User: The target is bacterial V-type ATP synthase subunit F: MVEKIAVIGDKDSVLAFRSVGVEVFDATTASEAKALVRKLSQEQYAVVIIAENLAEQIPDVLEKVKTQSFPAIVPIPTTAESSGFGMKGIKNNVEKAIGIDIIFNKEDKQ

The starting design is an 87-residue minibinder: DKKIKLSDLEDLLEYLDEFEKRYEELTKQVKDKEKRESLKRIFKMLIELSKAYVAFAVKNGIDIDEFKSFIQNFYKAVVKLAKKMNQ

Here is the predicted structure of the unmutated complex.
Amino acid sequence: MVEKIAVIGDKDSVLAFRSVGVEVFDATTASEAKALVRKLSQEQYAVVIIAENLAEQIPDVLEKVKTQSFPAIVPIPTTAESSGFGMKGIKNNVEKAIGIDIIFNKEDKQ
Amino acid sequence: DKKIKLSDLEDLLEYLDEFEKRYEELTKQVKDKEKRESLKRIFKMLIELSKAYVAFAVKNGIDIDEFKSFIQNFYKAVVKLAKKMNQ
Repeated sequence: MVEKIAVIGDKDSVLAFRSVGVEVFDATTASEAKALVRKLSQEQYAVVIIAENLAEQIPDVLEKVKTQSFPAIVPIPTTAESSGFGMKGIKNNVEKAIGIDIIFNKEDKQ
Repeated sequence: DKKIKLSDLEDLLEYLDEFEKRYEELTKQVKDKEKRESLKRIFKMLIELSKAYVAFAVKNGIDIDEFKSFIQNFYKAVVKLAKKMNQ
């Protein structure tokens, strides 16, 4: 039965999604993204969400997966840089994404 | 400006609620009970992922049009799945 959802992207872009029950896979290079897409396309995923910057780098693999009934490939836009420097401050956001009310308390109404 | 702010939260949640209604309509069109229940589970996961993305979008100032495009891509994926499940 095809019921699982996977998210592929750099750690800063994808860790927030772990709390919702989707499977999260860290990839920062085209080579890592290709390997994951090939592996996951042979497993029981209904949807594979992939960071847009990675998707743009692996069109050949994505076109091959499109010939299959599953998974559906969905690019996700992010603002995170692919460099490593912007990612350190986001490690704590996994817990803050879980606690959405913390974010709202910090951002006063504008 | 097009960047999402905390003040946009209610509008974004209302936008997601509209898609929840669309997903419910779509599941009613799937005749096979087992396939319909599978689609409902996928739908629940996509809605929860969309809510988590709201928090990300507020924090990172995602462009509102990019946010809506992403949600539409989820809907398109679900439509494709439902069509395949009816075949």

What is the site like?

Reply: The target offers a hydrophobic surface of strand residues, including Ile5, Ile49, Val74 and Ile76, beside helix residues Phe17 and Val20. Loops and a helical stretch around Ile100 and Phe104 border it. All structures and binding effects here are computed, not measured.

User: The starting design has no reliable placement on the target, so its loop residue Ile62 has no known partner. Does binding survive I62V intact?

Reply: No, it is predicted to weaken. Valine is one carbon smaller, but the variant has no reliable placement either, so contacts cannot explain the loss.

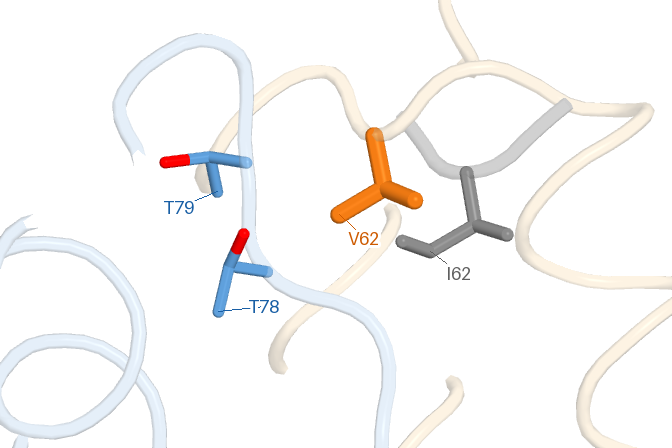
I62V near target Thr78 and Thr79, with the old side chain gray, the new one orange and target residues blue. In every panel, a dashed line is a polar contact in that particular model; only those that persist from model to model count as bonds in the text.

User: I need a binder at least as good as the incumbent, the best design so far. Does R41L, at an arginine in helix 2 with no established contacts, clear that bar?

Reply: No, it falls short in the predictions. A positive charge gives way to a hydrocarbon, and the pose stays too uncertain to supply a reason.

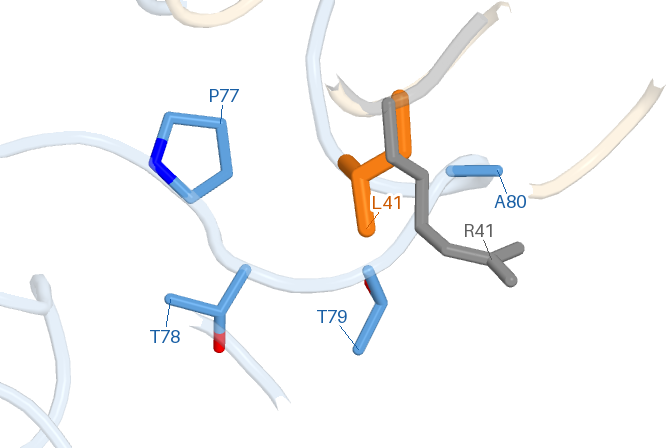
R41L with target Pro77, Thr78, Thr79 and Ala80, the old binder overlaid on the new pose.

User: What would you expect from L6V, at a leucine in helix 1 that also has no assigned partner?

Reply: Expect roughly unchanged binding. The smaller side chain leaves the placement unresolved, and the starting design stays.

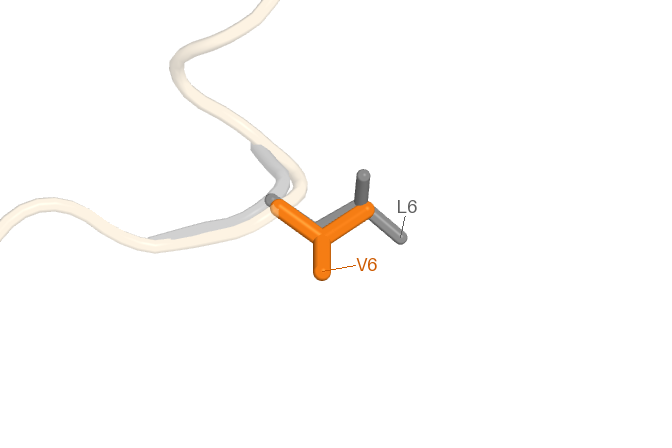
L6V, with no target residue close enough to draw.

User: Met45, in helix 2, has no defined contacts either. Does binding survive M45K?

Reply: Yes, and predicted binding improves greatly. A credible pose appears, with Lys45 against target Ile5. Lysine's hydrocarbon stem can cover a hydrophobic residue while its charged tip stays in water, which may help settle the helix in one orientation. This variant becomes the incumbent.

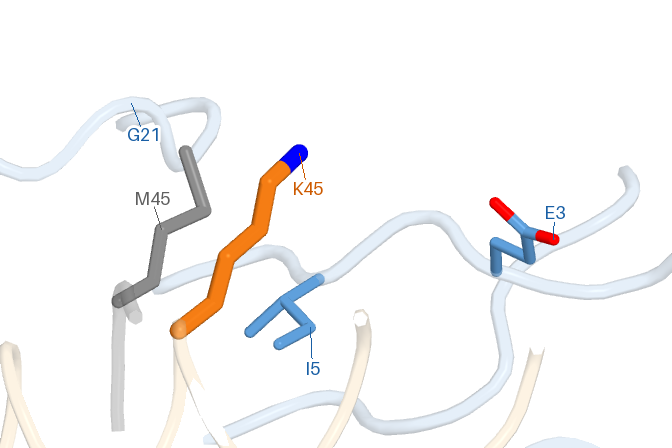
M45K with target Glu3, Ile5 and Gly21.

User: Binder Ala52 rests against target Phe17. Does A52I at least equal the incumbent?

Reply: Yes, it matches it in the model. Isoleucine reaches target Ala16 and Val20 as well as Phe17, and as the pose shifts, binder Glu48 settles against Val20. The extra packing brings no clear gain, so alanine stays.

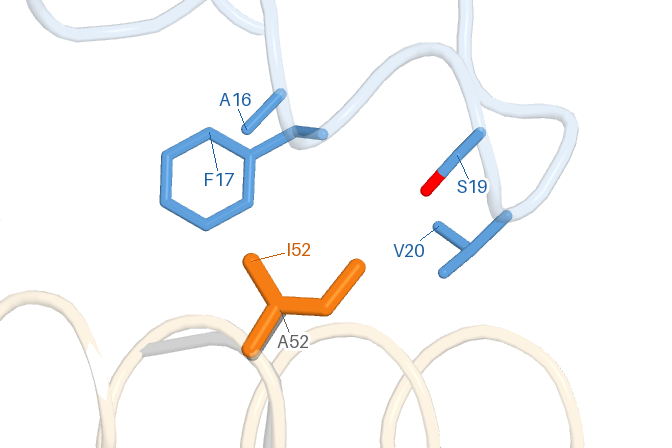
A52I with target Ala16, Phe17 and Val20.

User: What about L6I, S38P and K59M together? Ser38 lies against target Met1 and Glu3 and hydrogen-bonds to Glu3, while Leu6 and Lys59 have no lasting contacts.

Reply: Expect much weaker binding. Pro38 keeps the packing but loses the hydrogen bond, Met59 grazes target Ile90, and Ile6 finds no partner. The pose moves, bringing binder Ile42 onto target Ala46 and taking binder Ile62 off target Thr79. Proline may distort helix 2, though its effect is not isolated.

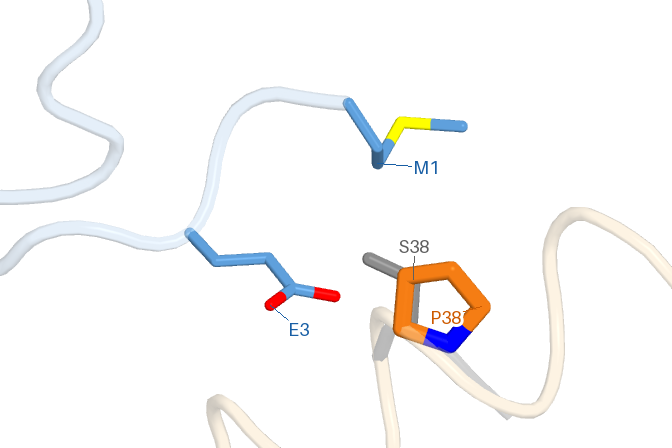
S38P with target Met1 and Glu3.

User: Binder Arg41 forms a salt bridge with target Glu3, Asn60 brushes target Ala80, and Leu6 has no regular partner. Does binding hold up under L6K, R41Y and N60D?

Reply: No, predicted binding drops sharply, and the pose becomes unreliable. Tyrosine cannot replace the salt bridge, which is a plausible cause, but the two other charge changes could contribute.

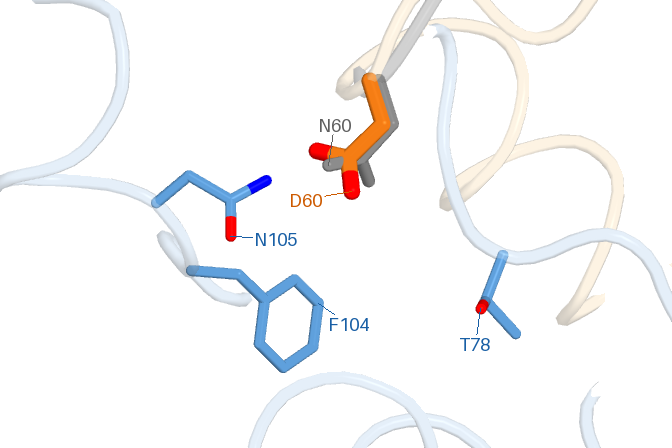
N60D overlaid on the earlier pose, with target Thr78, Phe104 and Asn105.

User: Binder Phe56 contacts target Ser13 and Thr78, and Lys59 is free. Binder Glu66, in helix 3, touches target Pro77 and sits near the like-charged target Glu52. Does a variant with F56M, K59F and E66K meet the bar?

Reply: No, it is predicted to fall short. In a shifted pose, Lys66 pairs with target Glu52 and keeps Pro77, but Met56 only skims target Ser13, Phe17 and Pro77, and Phe59 finds nothing. Losing the ring's packing may outweigh the new salt bridge, although the changes cannot be separated.

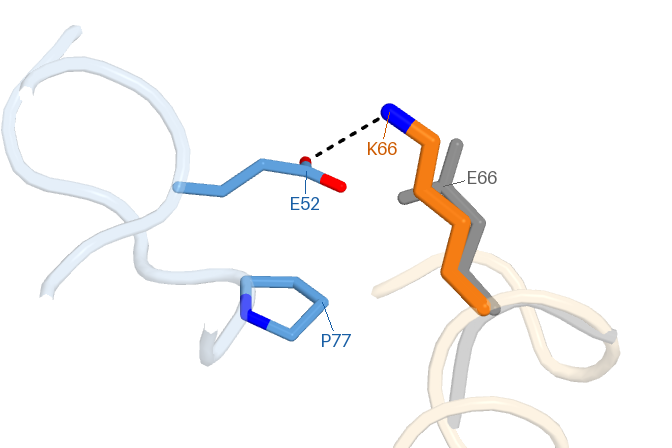
E66K with target Glu52 and Pro77.

User: Binder Tyr53 packs against target Phe17, Ile76 and Pro77 and hydrogen-bonds to the Pro77 backbone. What should I expect from Y53D?

Reply: Expect far weaker binding, with no dependable pose. Tyrosine suits this spot because its ring covers hydrophobic groups while its hydroxyl can satisfy the backbone. Aspartate is probably too short for either job, and its charge would be costly to bury.

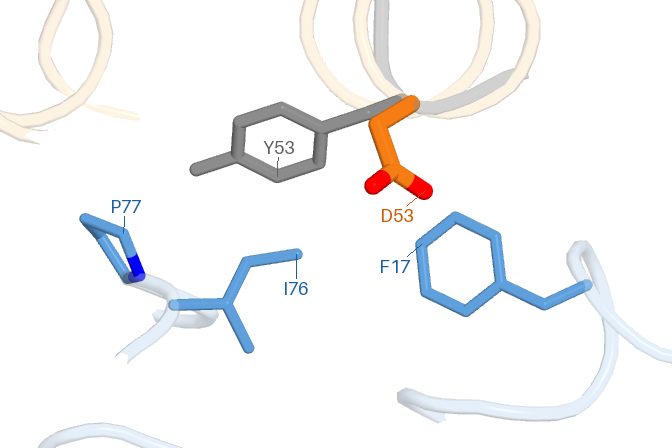
Y53D overlaid on the earlier pose, with target Phe17, Ile76 and Pro77.

User: Does binding withstand L49W, A52D and Y53L? Binder Leu49 touches target Phe17, Val22 and Ile49, and binder Ala52 and Tyr53 also meet Phe17.

Reply: No, it weakens greatly in the model, and the placement is lost. Tryptophan may crowd the patch, aspartate puts a charge beside Phe17, and leucine lacks tyrosine's hydroxyl. Any of these could be responsible.

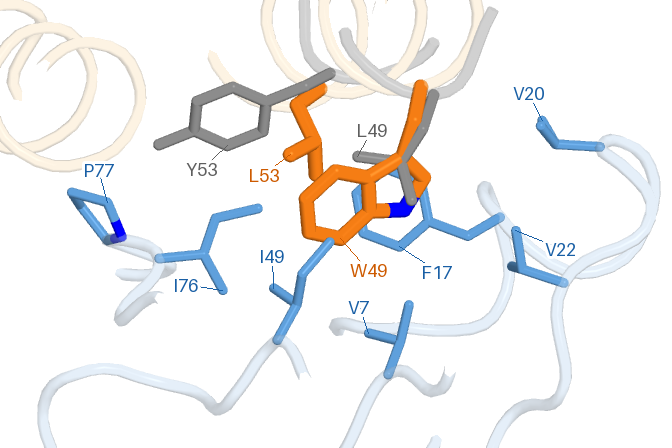
L49W and Y53L overlaid on the earlier pose, with target Phe17, Val22, Ile49, Ile76 and Pro77.

User: Binder Glu48 only grazes target Val20. Is E48I at least as good as the incumbent?

Reply: No, its predicted binding is weaker. Ile48 does pack against Val20, but the pose shifts and binder Leu49 leaves target Phe17. A gain at the rim seems to cost a more central contact.

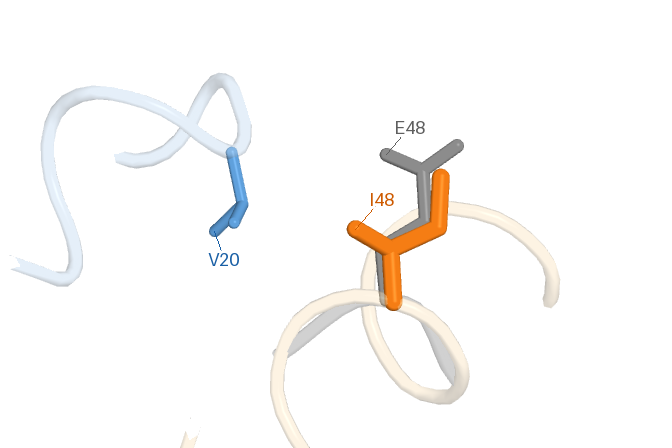
E48I with target Val20.

User: What would K3P, K35D and Y53D do together? Binder Lys3 and Lys35 lightly touch target Ala80 and Met1, respectively, and Tyr53 sits among target Phe17, Ile76 and Pro77.

Reply: Expect much weaker binding and no trustworthy pose. Y53D does that alone, so this says little about the lysines, except that replacing them offers no rescue.

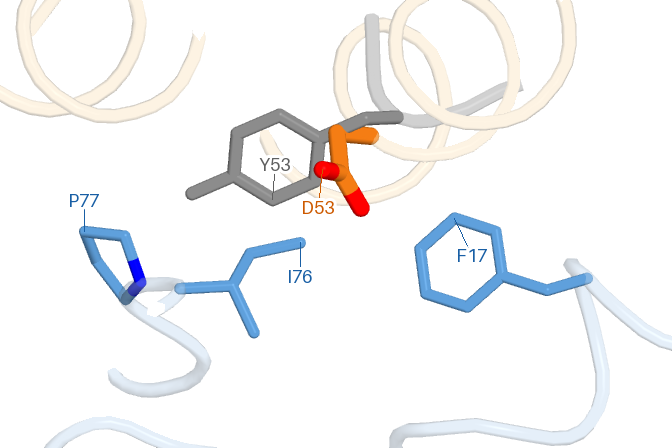
Y53D overlaid on the earlier pose, with target Phe17, Ile76 and Pro77.

User: Binder Phe74, in helix 3, lies against target Ile49 and Val74. Does binding come through F74I intact?

Reply: Yes, and it is predicted to improve. Isoleucine keeps the same partners, so the contacts alone do not explain the gain. A compact branched side chain may fit this strand surface more easily than a ring. F74I joins M45K in the incumbent.

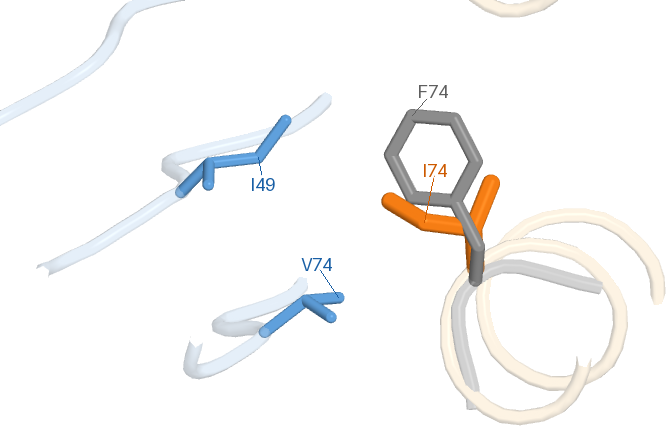
F74I with target Ile49 and Val74.

User: Binder Asn73 hydrogen-bonds to the backbone of target Gly86 and contacts target Ile90. Does N73S clear the bar?

Reply: Yes, it is modelled as about equal. Serine loses the hydrogen bond and only brushes target Val74 and Ile90, suggesting that asparagine's contacts add little. The incumbent stays.

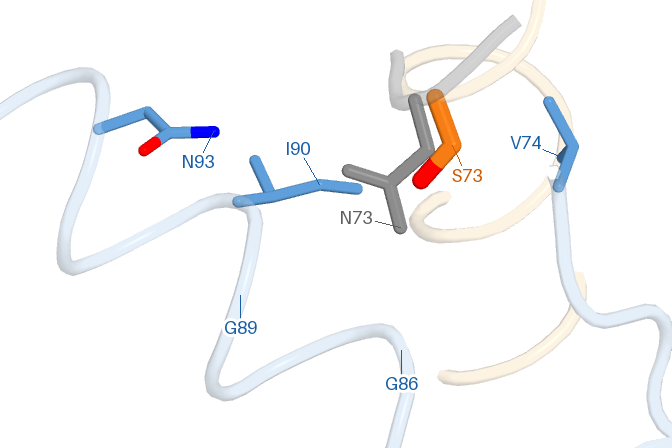
N73S with target Val74, Gly86 and Ile90.

User: What would you expect from F70I, K76I and M85S? Binder Phe70 spans target Ile49, Val74, Pro75, Ile76 and Pro77. Binder Lys76 contacts target Asn93, and Met85 grazes target Val2.

Reply: Expect a large loss of binding. Binder Ile70 keeps only target Ile76 and Pro77, and the other two new residues make no lasting contact. As the pose moves, binder Tyr53 leaves target Pro77, binder Phe56 trades target Ser13 for Pro77, and binder Ile62 leaves target Thr78. Losing the broad ring at 70 is a likely contributor, but it is not tested alone.

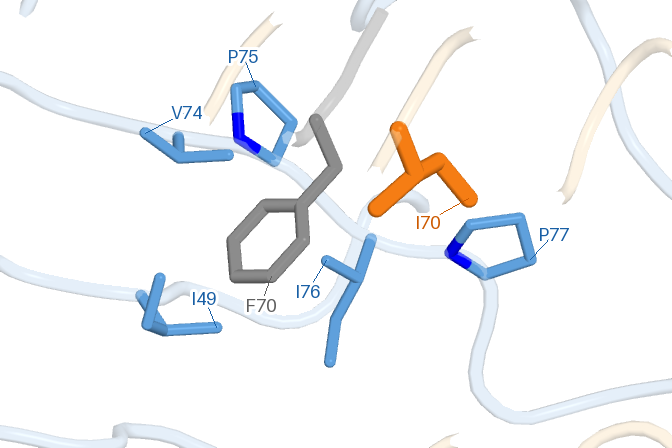
F70I with target Ile49, Val74, Pro75, Ile76 and Pro77.

User: Binder Glu66, near target Glu52, touches target Pro77 and hydrogen-bonds to target Ser82. Asn73 still meets target Gly86 and Ile90, and binder Lys84 rests on target Ser69. Does binding survive E66A, N73S and K84G?

Reply: Yes, predicted binding strengthens, and all three are carried forward. Ala66 keeps Pro77 without the charge repulsion, Ser73 skims target Val74 and Pro75, and Gly84 just reaches Ser69.

The pose shifts: binder Tyr15 gains target Ile103, and Lys45 packs against target Val20 and hydrogen-bonds to its backbone. Binder Phe70 and Ile74 both leave target Ile49, and Phe70 also leaves target Pro75. Since N73S alone is neutral, relief of the repulsion is a plausible reason, but K84G or the combination could matter.

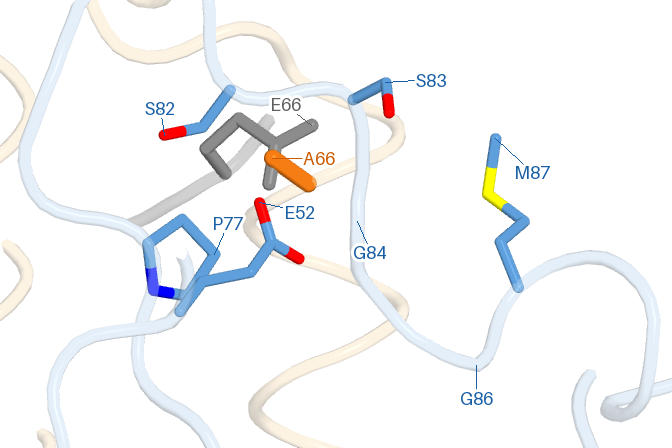
E66A with target Glu52, Pro77 and Ser82.

User: Can a variant with E48D, L49V and M85F keep up with the incumbent? Binder Glu48 brushes target Val20, Leu49 contacts target Phe17, Val22 and Ile49, and Met85 now touches target Phe70.

Reply: Yes, it roughly matches it in the predictions. Asp48 still brushes Val20, Val49 keeps only Phe17, and binder Lys45 loses its hold on Val20. Meanwhile, binder Phe85 adds target Val2, and binder Lys3, Glu34 and Phe56 gain target Ala80, Met1 and Ala16, respectively. Gains and losses may cancel, and the incumbent stays.

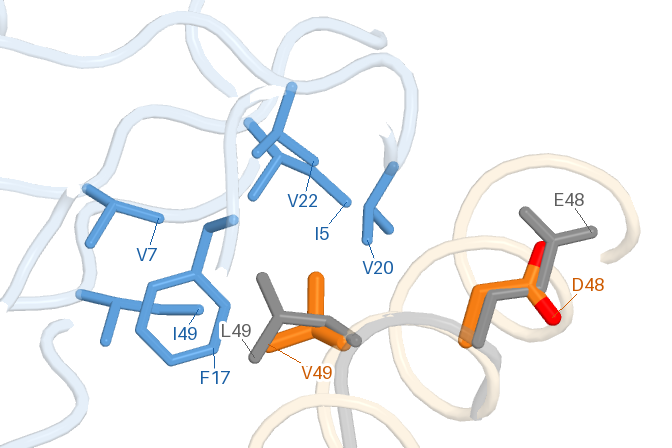
L49V and E48D with target Phe17, Val20, Val22 and Ile49.

User: Binder Ser73 makes glancing contact with target Val74 and Pro75. What would S73D do?

Reply: Expect about the same binding. Aspartate makes the same light contacts, and this position is probably exposed enough to tolerate a charge. Serine stays.

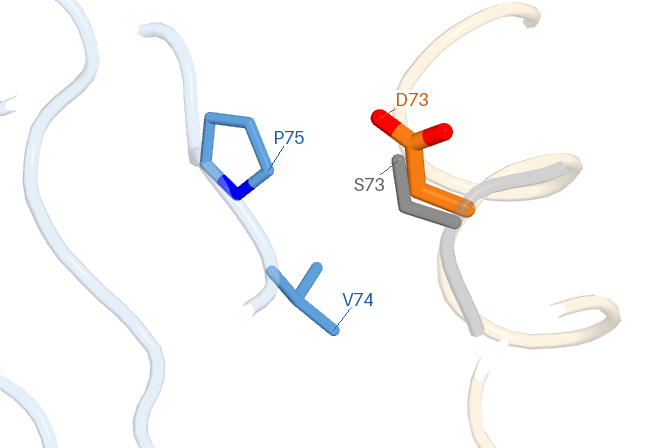
S73D with target Val74 and Pro75.

User: Which design is best overall?

Reply: The one carrying M45K, E66A, N73S, F74I and K84G, which has a confident modelled interface and is predicted to bind far better than the start: DKKIKLSDLEDLLEYLDEFEKRYEELTKQVKDKEKRESLKRIFKKLIELSKAYVAFAVKNGIDIDAFKSFIQSIYKAVVKLAKGMNQ

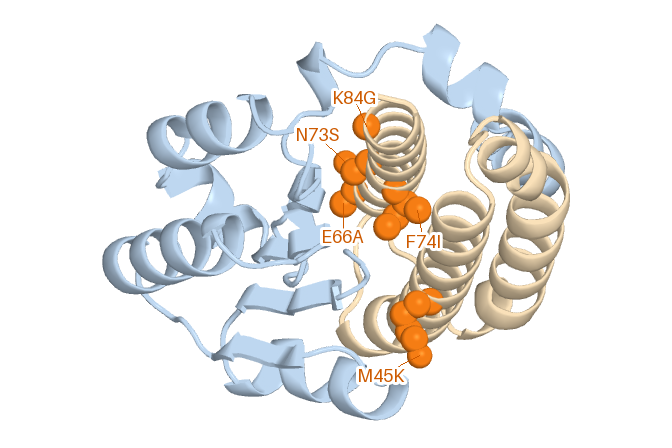
The final complex, with the target pale blue, the binder pale orange and side chains that differ from the start as orange spheres.

User: What does this target want from a binder?

Reply: The predictions favor a hydrophobic core with polar edges. On binder helix 2, the clearest preferences are Lys45, lying across target Ile5, Val20 and Val22, and Tyr53, covering target Phe17, Ile76 and Pro77 with a hydrogen bond to the backbone. Aliphatic side chains at binder 49 and 52 also meet Phe17, while binder Ser38 and Arg41 engage target Glu3.

On helix 3, they favor isoleucine over phenylalanine at 74 and tolerate various small polar residues at 73. Less certainly, since the changes come in groups, they favor alanine at 66 and rings at 70 and, on helix 2, at 56. Binder Leu12, Tyr15, Phe67 and Lys68 cover the target's Ile100 to Phe104 region, though none is tested.

The predictions argue against aspartate at binder 53 and isoleucine at 48, and more tentatively against proline within helix 2, bulk or charge beside target Phe17, and an acid facing target Glu52. An added contact is no guarantee of better predicted binding, especially when it displaces a central one.